# Shaping a minibinder against a PrtN family protein

The target is a pyocin activator PrtN family protein from the Xanthomonadaceae, and the binder is a helical miniprotein of 94 residues.

Target sequence: MCVAEPAASPLGPTPEALEDLLTRDLLRTYGPLIGQEELWRALGYSSLDAFRQAQLRGTVPVRVFAVENRRGKFALAQDVANWLAHQYRRSGGDRLFTFSSTQ

Starting binder: SFEYEEEIKEILKVIEKIKPEDRSFAKFALEYFIEQLKEKGTKGALEVTRRFAEYDLDKSEKEMEELERKIKEALGDPELAFELLKERLEIEAQ

The predicted pose of the binder on its target:
Amino acid sequence: MCVAEPAASPLGPTPEALEDLLTRDLLRTYGPLIGQEELWRALGYSSLDAFRQAQLRGTVPVRVFAVENRRGKFALAQDVANWLAHQYRRSGGDRLFTFSSTQ
Amino acid sequence: SFEYEEEIKEILKVIEKIKPEDRSFAKFALEYFIEQLKEKGTKGALEVTRRFAEYDLDKSEKEMEELERKIKEALGDPELAFELLKERLEIEAQ
Repeated sequence: MCVAEPAASPLGPTPEALEDLLTRDLLRTYGPLIGQEELWRALGYSSLDAFRQAQLRGTVPVRVFAVENRRGKFALAQDVANWLAHQYRRSGGDRLFTFSSTQ
Repeated sequence: SFEYEEEIKEILKVIEKIKPEDRSFAKFALEYFIEQLKEKGTKGALEVTRRFAEYDLDKSEKEMEELERKIKEALGDPELAFELLKERLEIEAQ
């Protein structure tokens, strides 16, 4: 019996496809660097203040860094896309893939 | 009853000089600093100050190296740890 290539779940994309879609969309919206004024929204914080509090607590889920000769702090759009895809999978994406694999 | 009441009062005076829209965050920073001091000692409290400084948009590598030196000197010295937090907040009040 031939083994077919793995295919996306009928209920959702593969993890790699989701990361690629999110990466494309974030790059289109923000470019490769997401500045602090947009970053808190992209990460789903309710306000800039909530984001600042998370920074003090050390719970922001992506690296935030300075870029030489640029004002402000940034995160890579790729890192945000990867994190978002991971959050989606934890919310139930793995259940859908696991359920599909038991057939 | 908390042993550092004078240090806290001095910081609250600095916070009152900060723009009104930023005072809530400054008060949170002080509260979290105190919580970390109680839970983890000066190491925890100084980590709050380090993170607060890291959010300064224009801080250079040289300025961060100087801050790390001051943090090292303040380990085990809660009064000096409060002084470093006050210094950071004074920048926000300017």

The site combines a helical stretch of the target, carrying Arg52, Gln53, Gln55, Leu56 and Arg57, with a loop carrying Arg71, Gly72 and Lys73. It is rich in positive charge, with a hydrophobic foothold at Leu56.

In the starting design, the binder's Phe25, Phe28 and Tyr32 (helix 2) and Arg51 and Phe52 (helix 3) gather around that leucine, while its Tyr55 rests against target Gln55. Binder Asp22 and Asp58 form salt bridges with target Arg52 and Arg71, respectively.

Every structure and binding outcome here comes from computation rather than experiment. Each variant adds mutations to the parent, meaning the best binder so far, and is compared with it.

## 1. Phe28Thr and Leu57Trp

Versus the parent, the variant with Phe28Thr and Leu57Trp is predicted to bind far worse. Binder Phe28 originally lies against target Gln53, Leu56 and Arg57, and binder Leu57 against target Gly72. The variant cannot be placed reliably on the target, so there are no new contacts to read. Shrinking an aromatic side chain and crowding the loop are both plausible causes. Neither mutation is kept.

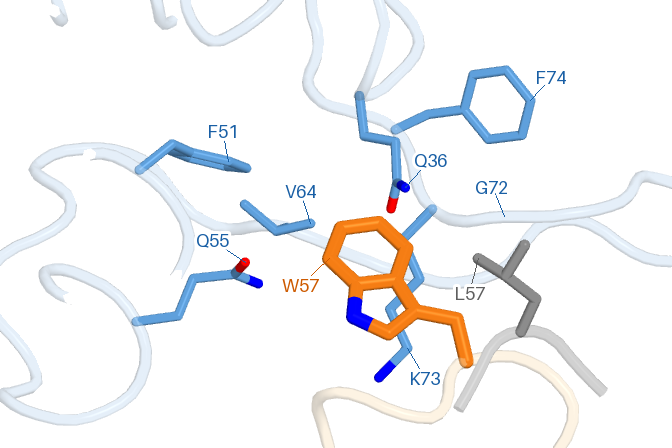
Leu57Trp near target Gln55, Val64, Gly72 and Lys73, with the old side chain in gray, the new one in orange and target residues in blue. Dashes in these pictures mark polar contacts in a single prediction; the description keeps to bonds found in a majority of the models.

## 2. Glu61Asp

Following Glu61Asp, the target is expected to be bound about as well as by the parent. This helix 4 position makes no lasting contact with the target as either residue, so shortening the side chain while keeping its charge probably changes little. The parent stays.

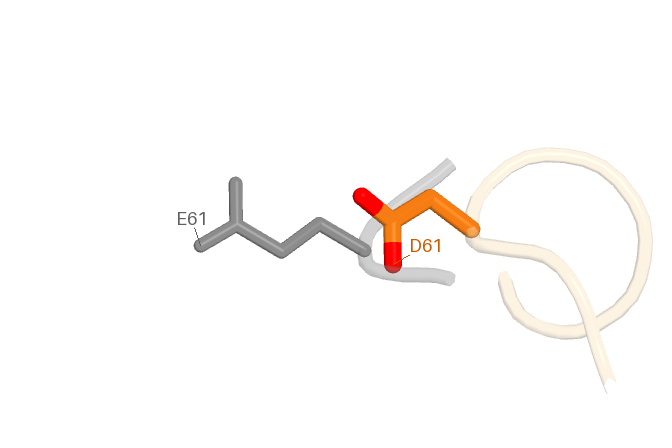
Glu61Asp, with no target residue close enough to be drawn.

## 3. Asp56Glu and Lys59Tyr

If the binder takes on Asp56Glu and Lys59Tyr, its predicted engagement with the target is greatly enhanced. Binder Asp56 only grazes target Lys73, whereas the longer glutamate forms a salt bridge with target Arg52. Binder position 59 has no stable contact before or after, but neighboring Asp58 gains a salt bridge with target Lys73.

The extra reach may help, as may removing a lysine near a positive surface, though the two effects cannot be separated. This variant becomes the parent.

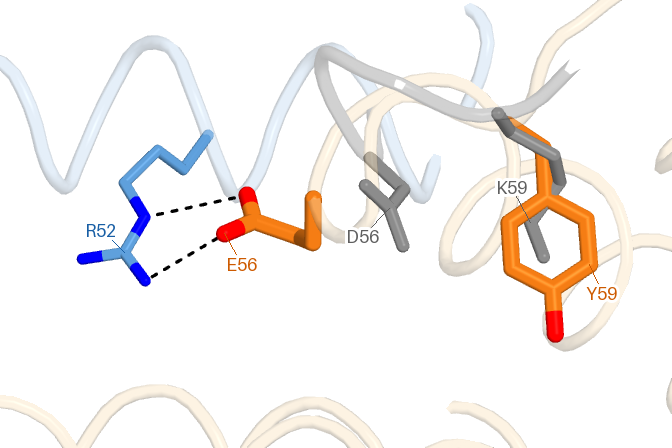
Asp56Glu and Lys59Tyr, shown with target Arg52.

## 4. Phe28Leu and Glu54Lys

With Phe28Leu and Glu54Lys, the binder is modelled to hold the target less firmly. Leucine at binder position 28 still touches target Gln53 but misses Leu56 and Arg57, which the broader ring reaches. Binder Lys54 leans on target Lys73 without the earlier backbone hydrogen bond.

Binder Arg51 gains contact with target Arg57, while binder Asp22 loses its salt bridge to target Arg52. Either mutation could be responsible, and both are set aside.

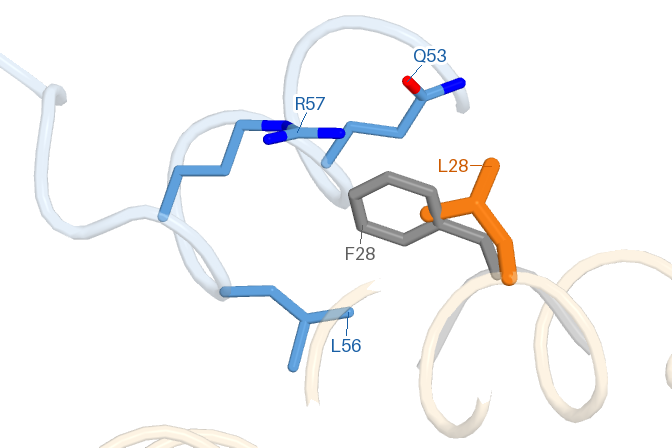
Phe28Leu beside target Gln53, Leu56 and Arg57.

## 5. Tyr32Phe

Predicted binding, given Tyr32Phe, stays roughly level. Both rings sit against target Leu56 and Arg57, which suggests that the ring supplies the contact and the hydroxyl is dispensable. The parent keeps its tyrosine.

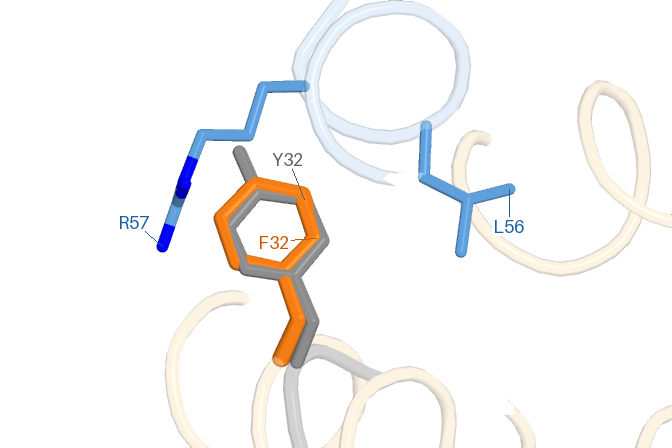
Tyr32Phe beside target Leu56 and Arg57.

## 6. Arg51Val and Asp58Lys

The computed verdict on Arg51Val with Asp58Lys is a large setback. Binder Arg51 hydrogen-bonds to the backbone of target Leu56 and Arg57 and lies against Leu56 and Gly58. Valine, short and nonpolar, retains only the Leu56 contact. Binder Lys58 gives up the aspartate's salt bridge with target Lys73 and merely brushes target Arg71.

Binder Val48 and Leu57 pick up contacts with target Leu56 and Ala66, respectively, but these apparently cannot offset the lost polar interactions and reversed charge. The variant is dropped.

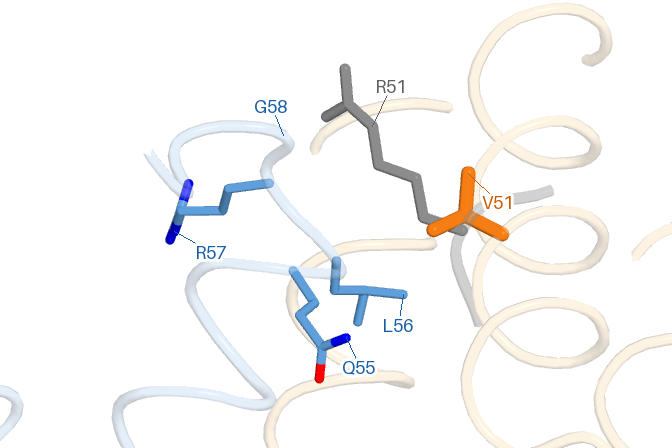
Arg51Val next to target Gln55, Leu56, Arg57 and Gly58.

## 7. Glu54Lys

Versus the parent, Glu54Lys alone is predicted to bind about equally well. Binder position 54 hydrogen-bonds to target Lys73 through its backbone, and here that bond survives the charge reversal. This points to Phe28Leu as the likelier problem in variant 4, although the mutations may have interacted. The parent is unchanged.

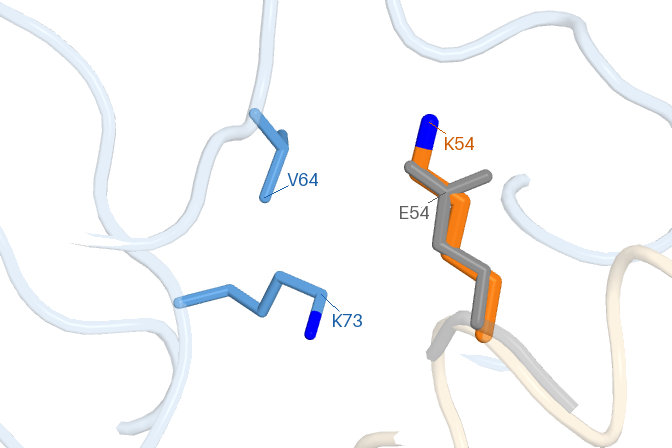
Glu54Lys near target Val64 and Lys73.

## 8. Arg51Leu and Glu56Trp

Following Arg51Leu and Glu56Trp, the target is expected to be bound worse than by the parent. Like valine, binder Leu51 touches target Leu56 but cannot replace arginine's hydrogen bonds to the target backbone. Binder Trp56 rests against target Arg52, without the charge for a salt bridge. Nonpolar contact seems a poor substitute at one or both positions, and neither change is kept.

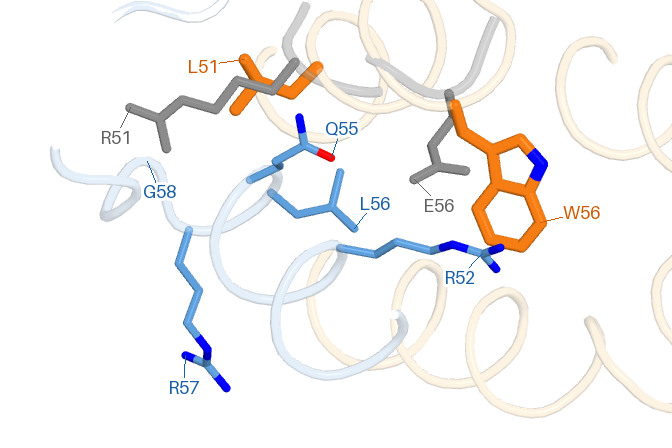
Arg51Leu and Glu56Trp with target Arg52, Gln55, Leu56, Arg57 and Gly58.

## 9. Asp22Glu and Phe25Glu

If the binder takes on Asp22Glu and Phe25Glu, its engagement is predicted to be impaired. Binder Glu22 preserves the salt bridge with target Arg52. Binder Glu25 also touches and pairs with that arginine, but loses the phenylalanine's contacts with target Gln53 and Leu56. Another acid around Arg52 may be worth less than nonpolar cover for the leucine. The parent stands.

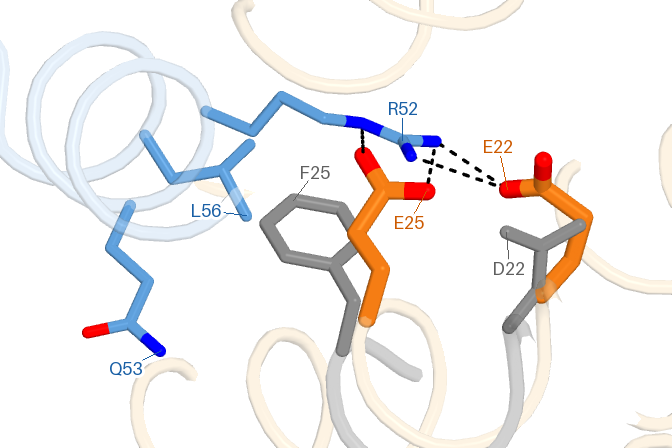
Phe25Glu and Asp22Glu facing target Arg52, Gln53 and Leu56.

## 10. Glu54Tyr

With Glu54Tyr, the binder is modelled to hold the target more firmly. Position 54 keeps its backbone hydrogen bond to target Lys73, and the tyrosine now also lies against that lysine and hydrogen-bonds to the backbone of target Ala66. Elsewhere, the backbone of binder Tyr59 bonds to target Lys73, and binder Glu92 forms a salt bridge with target Arg52.

Since glutamate and lysine perform alike here, the gain probably reflects shape rather than charge: a flat ring with a hydrogen-bonding tip. This variant is the new parent.

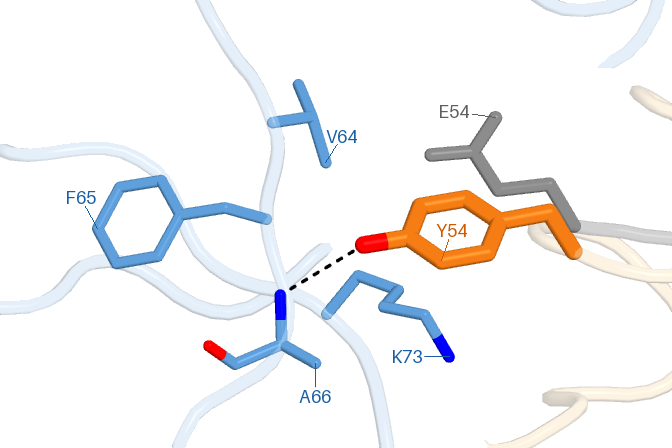
Glu54Tyr among target Val64, Phe65, Ala66 and Lys73.

## 11. Asp22Glu

Predicted binding, given Asp22Glu alone, stays about level. Either acid pairs with target Arg52, and binder Glu92 loses its bridge to that arginine at no evident cost. Although the parent has since changed, this makes Phe25Glu the likelier cause of the decline in variant 9. Asp22 is retained.

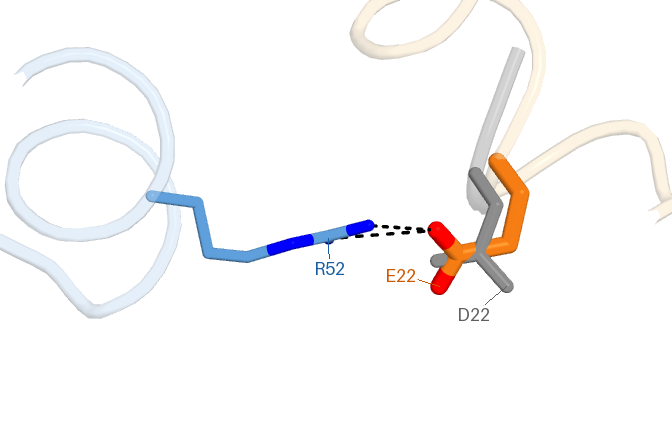
Asp22Glu beside target Arg52.

## 12. Asp22Glu and Glu61Asp

Together, Asp22Glu and Glu61Asp amount to a neutral change in predicted binding. Binder Glu22 again pairs with target Arg52 while binder Glu92 lets go. Binder position 61 only skims target Ala66 as either acid, and binder Tyr54 gains contact with target Phe65. Both swaps conserve charge and seem as harmless combined as apart. The parent stays.

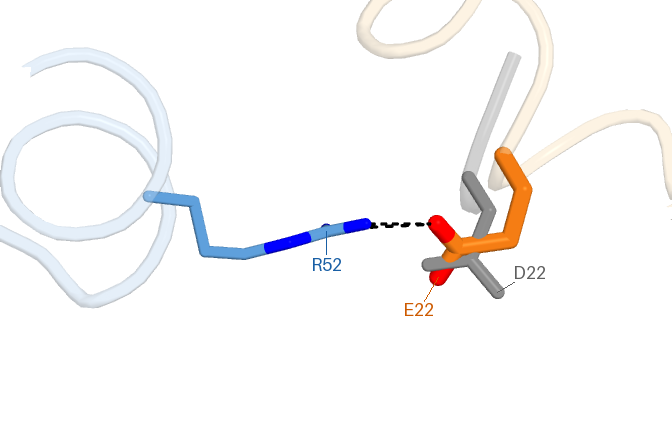
Asp22Glu and target Arg52 in the double mutant.

## 13. Glu35Asp and Glu56Pro

Versus the parent, the variant with Glu35Asp and Glu56Pro is predicted to bind far worse. Binder position 35 loses a marginal contact with target Arg57, and proline at 56 abandons the salt bridge with target Arg52. Nearby, binder Asp58 no longer nestles against target Gly72, and binder Tyr59 loses its backbone bond to target Lys73.

Proline lacks a backbone NH and may distort the end of helix 3, which would explain the spreading losses, though it is not tested alone. Both mutations are discarded.

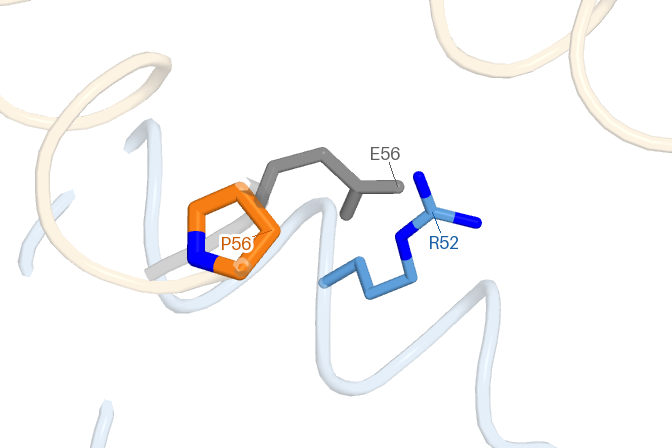
Glu56Pro near target Arg52.

## 14. Phe25Met

Following Phe25Met, the target is expected to be bound about as well as by the parent. Methionine covers the same target residues, Arg52, Gln53 and Leu56, so a sizeable hydrophobic side chain appears sufficient. Binder Asp22 and Glu92 both lose their salt bridges with target Arg52, hinting that these matter little. Phe25 remains.

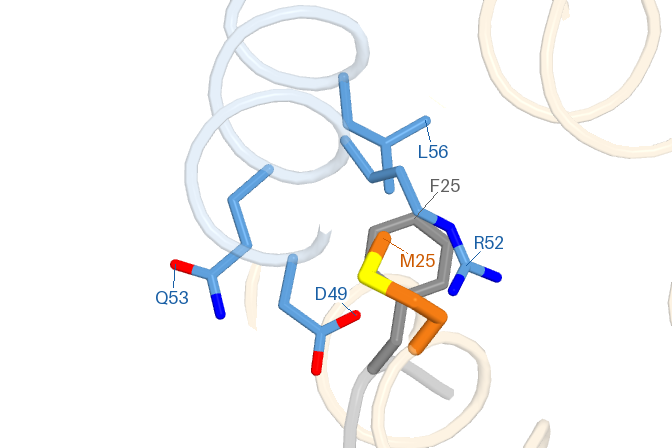
Phe25Met against target Arg52, Gln53 and Leu56, with Asp49 nearby.

## 15. Tyr55Glu

If the binder takes on Tyr55Glu, its predicted engagement is severely impaired. In the parent, binder Tyr55 spans target Gln55 and Val64. Glutamate keeps the Gln55 contact and makes a backbone hydrogen bond to target Lys73, but leaves the valine.

Its neighbors suffer too: binder Tyr54 loses its bond to target Ala66 and its side-chain contact with Lys73, and binder Asp58 loses its bond to the target's Gly72 backbone. The ring at 55 probably helps seat this whole segment, and it stays.

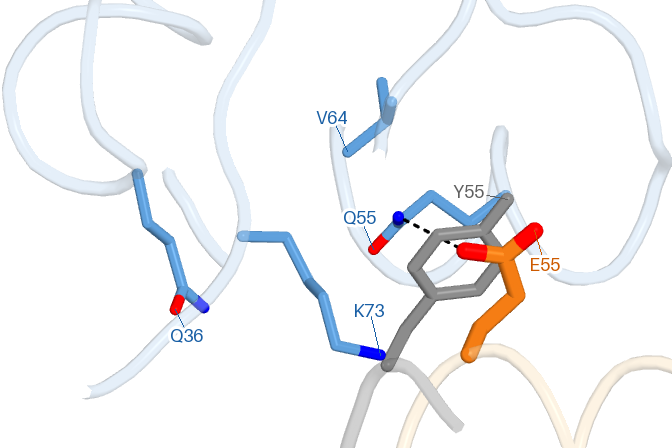
Tyr55Glu among target Gln36, Gln55, Val64 and Lys73.

## 16. Asp22Asn and Tyr55Glu

With Asp22Asn and Tyr55Glu, the binder is modelled to hold the target much less firmly. Uncharged Asn22 trades a salt bridge for a glancing contact with target Arg52. Binder Glu55 hydrogen-bonds to target Gln55 but again misses Val64.

Binder Tyr54 suffers the same losses as before, and binder Asp58 slips off target Gly72, while binder Val48 gains contact with target Leu56. Tyr55Glu alone causes a large drop, so the effect of Asp22Asn is unclear. Neither is kept.

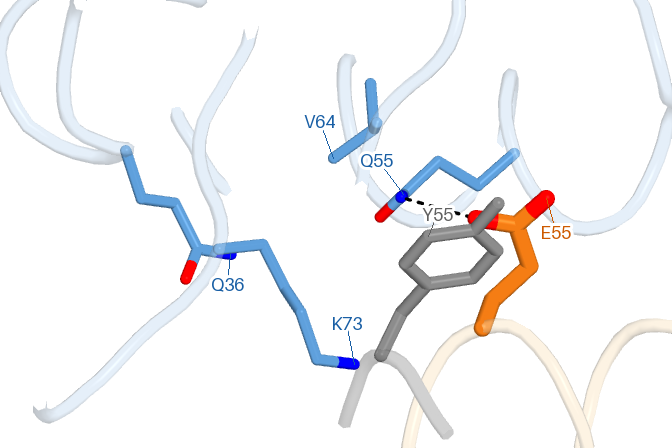
Tyr55Glu in the double mutant, with target Gln36, Gln55, Val64 and Lys73.

## 17. Tyr55Asn and Asp58Gln

Predicted binding, given Tyr55Asn and Asp58Gln, drops. Binder Asn55 touches and hydrogen-bonds to target Gln55 but, like glutamate, fails to reach Val64. Binder Gln58 hydrogen-bonds to target Gln36 and Lys73, replacing the aspartate's Lys73 salt bridge and Gly72 contacts. The bridge between binder Glu92 and target Arg52 also disappears. The new hydrogen bonds apparently do not repay the lost ring and charge, and the parent stands.

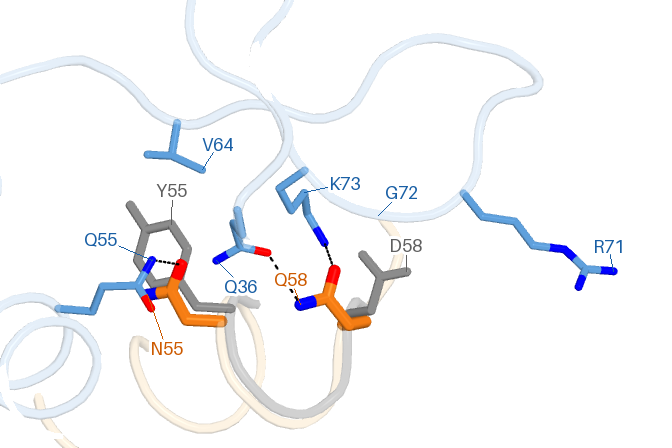
Asp58Gln and Tyr55Asn with target Gln36, Gln55, Val64, Arg71, Gly72 and Lys73.

## What this target wants

The best design is variant 10, carrying Glu54Tyr, Asp56Glu and Lys59Tyr. It is predicted to bind far better than the starting binder, with a confidently modelled interface.

Final binder: SFEYEEEIKEILKVIEKIKPEDRSFAKFALEYFIEQLKEKGTKGALEVTRRFAYYELDYSEKEMEELERKIKEALGDPELAFELLKERLEIEAQ

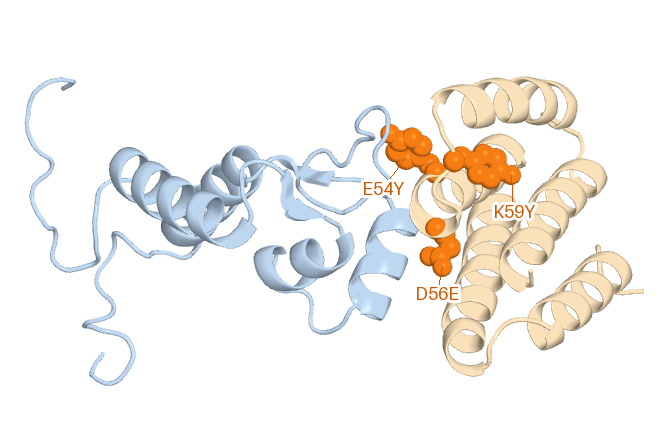
The final complex, with the target in pale blue, the binder in pale orange and side chains that differ from the start as orange spheres.

Around target Leu56, the predictions favor broad hydrophobic cover: phenylalanine or methionine at binder position 25, phenylalanine at 28, and either tyrosine or phenylalanine at 32. Binder Phe52 joins this cluster but was never varied. Binder Arg51 adds hydrogen bonds to the target backbone that valine and leucine cannot supply.

Toward the target's loops, the clearest single-mutation evidence favors tyrosines at binder positions 54 and 55, the first engaging target Ala66 and Lys73, the second Gln55 and Val64. Acids appear to suit binder position 56, opposite target Arg52, and 58, opposite target Lys73, although both were changed only in double mutants. Binder Tyr59 bonds through its backbone, leaving its side chain's role uncertain, and positions 22 and 61 accept either acid.

The predictions argue against small or polar replacements for the rings at binder positions 25, 28 and 55, and, more tentatively, against proline at 56 or positive charge at 58. Even on this basic surface, they favor keeping hydrophobic contacts over trading them for more negative charge.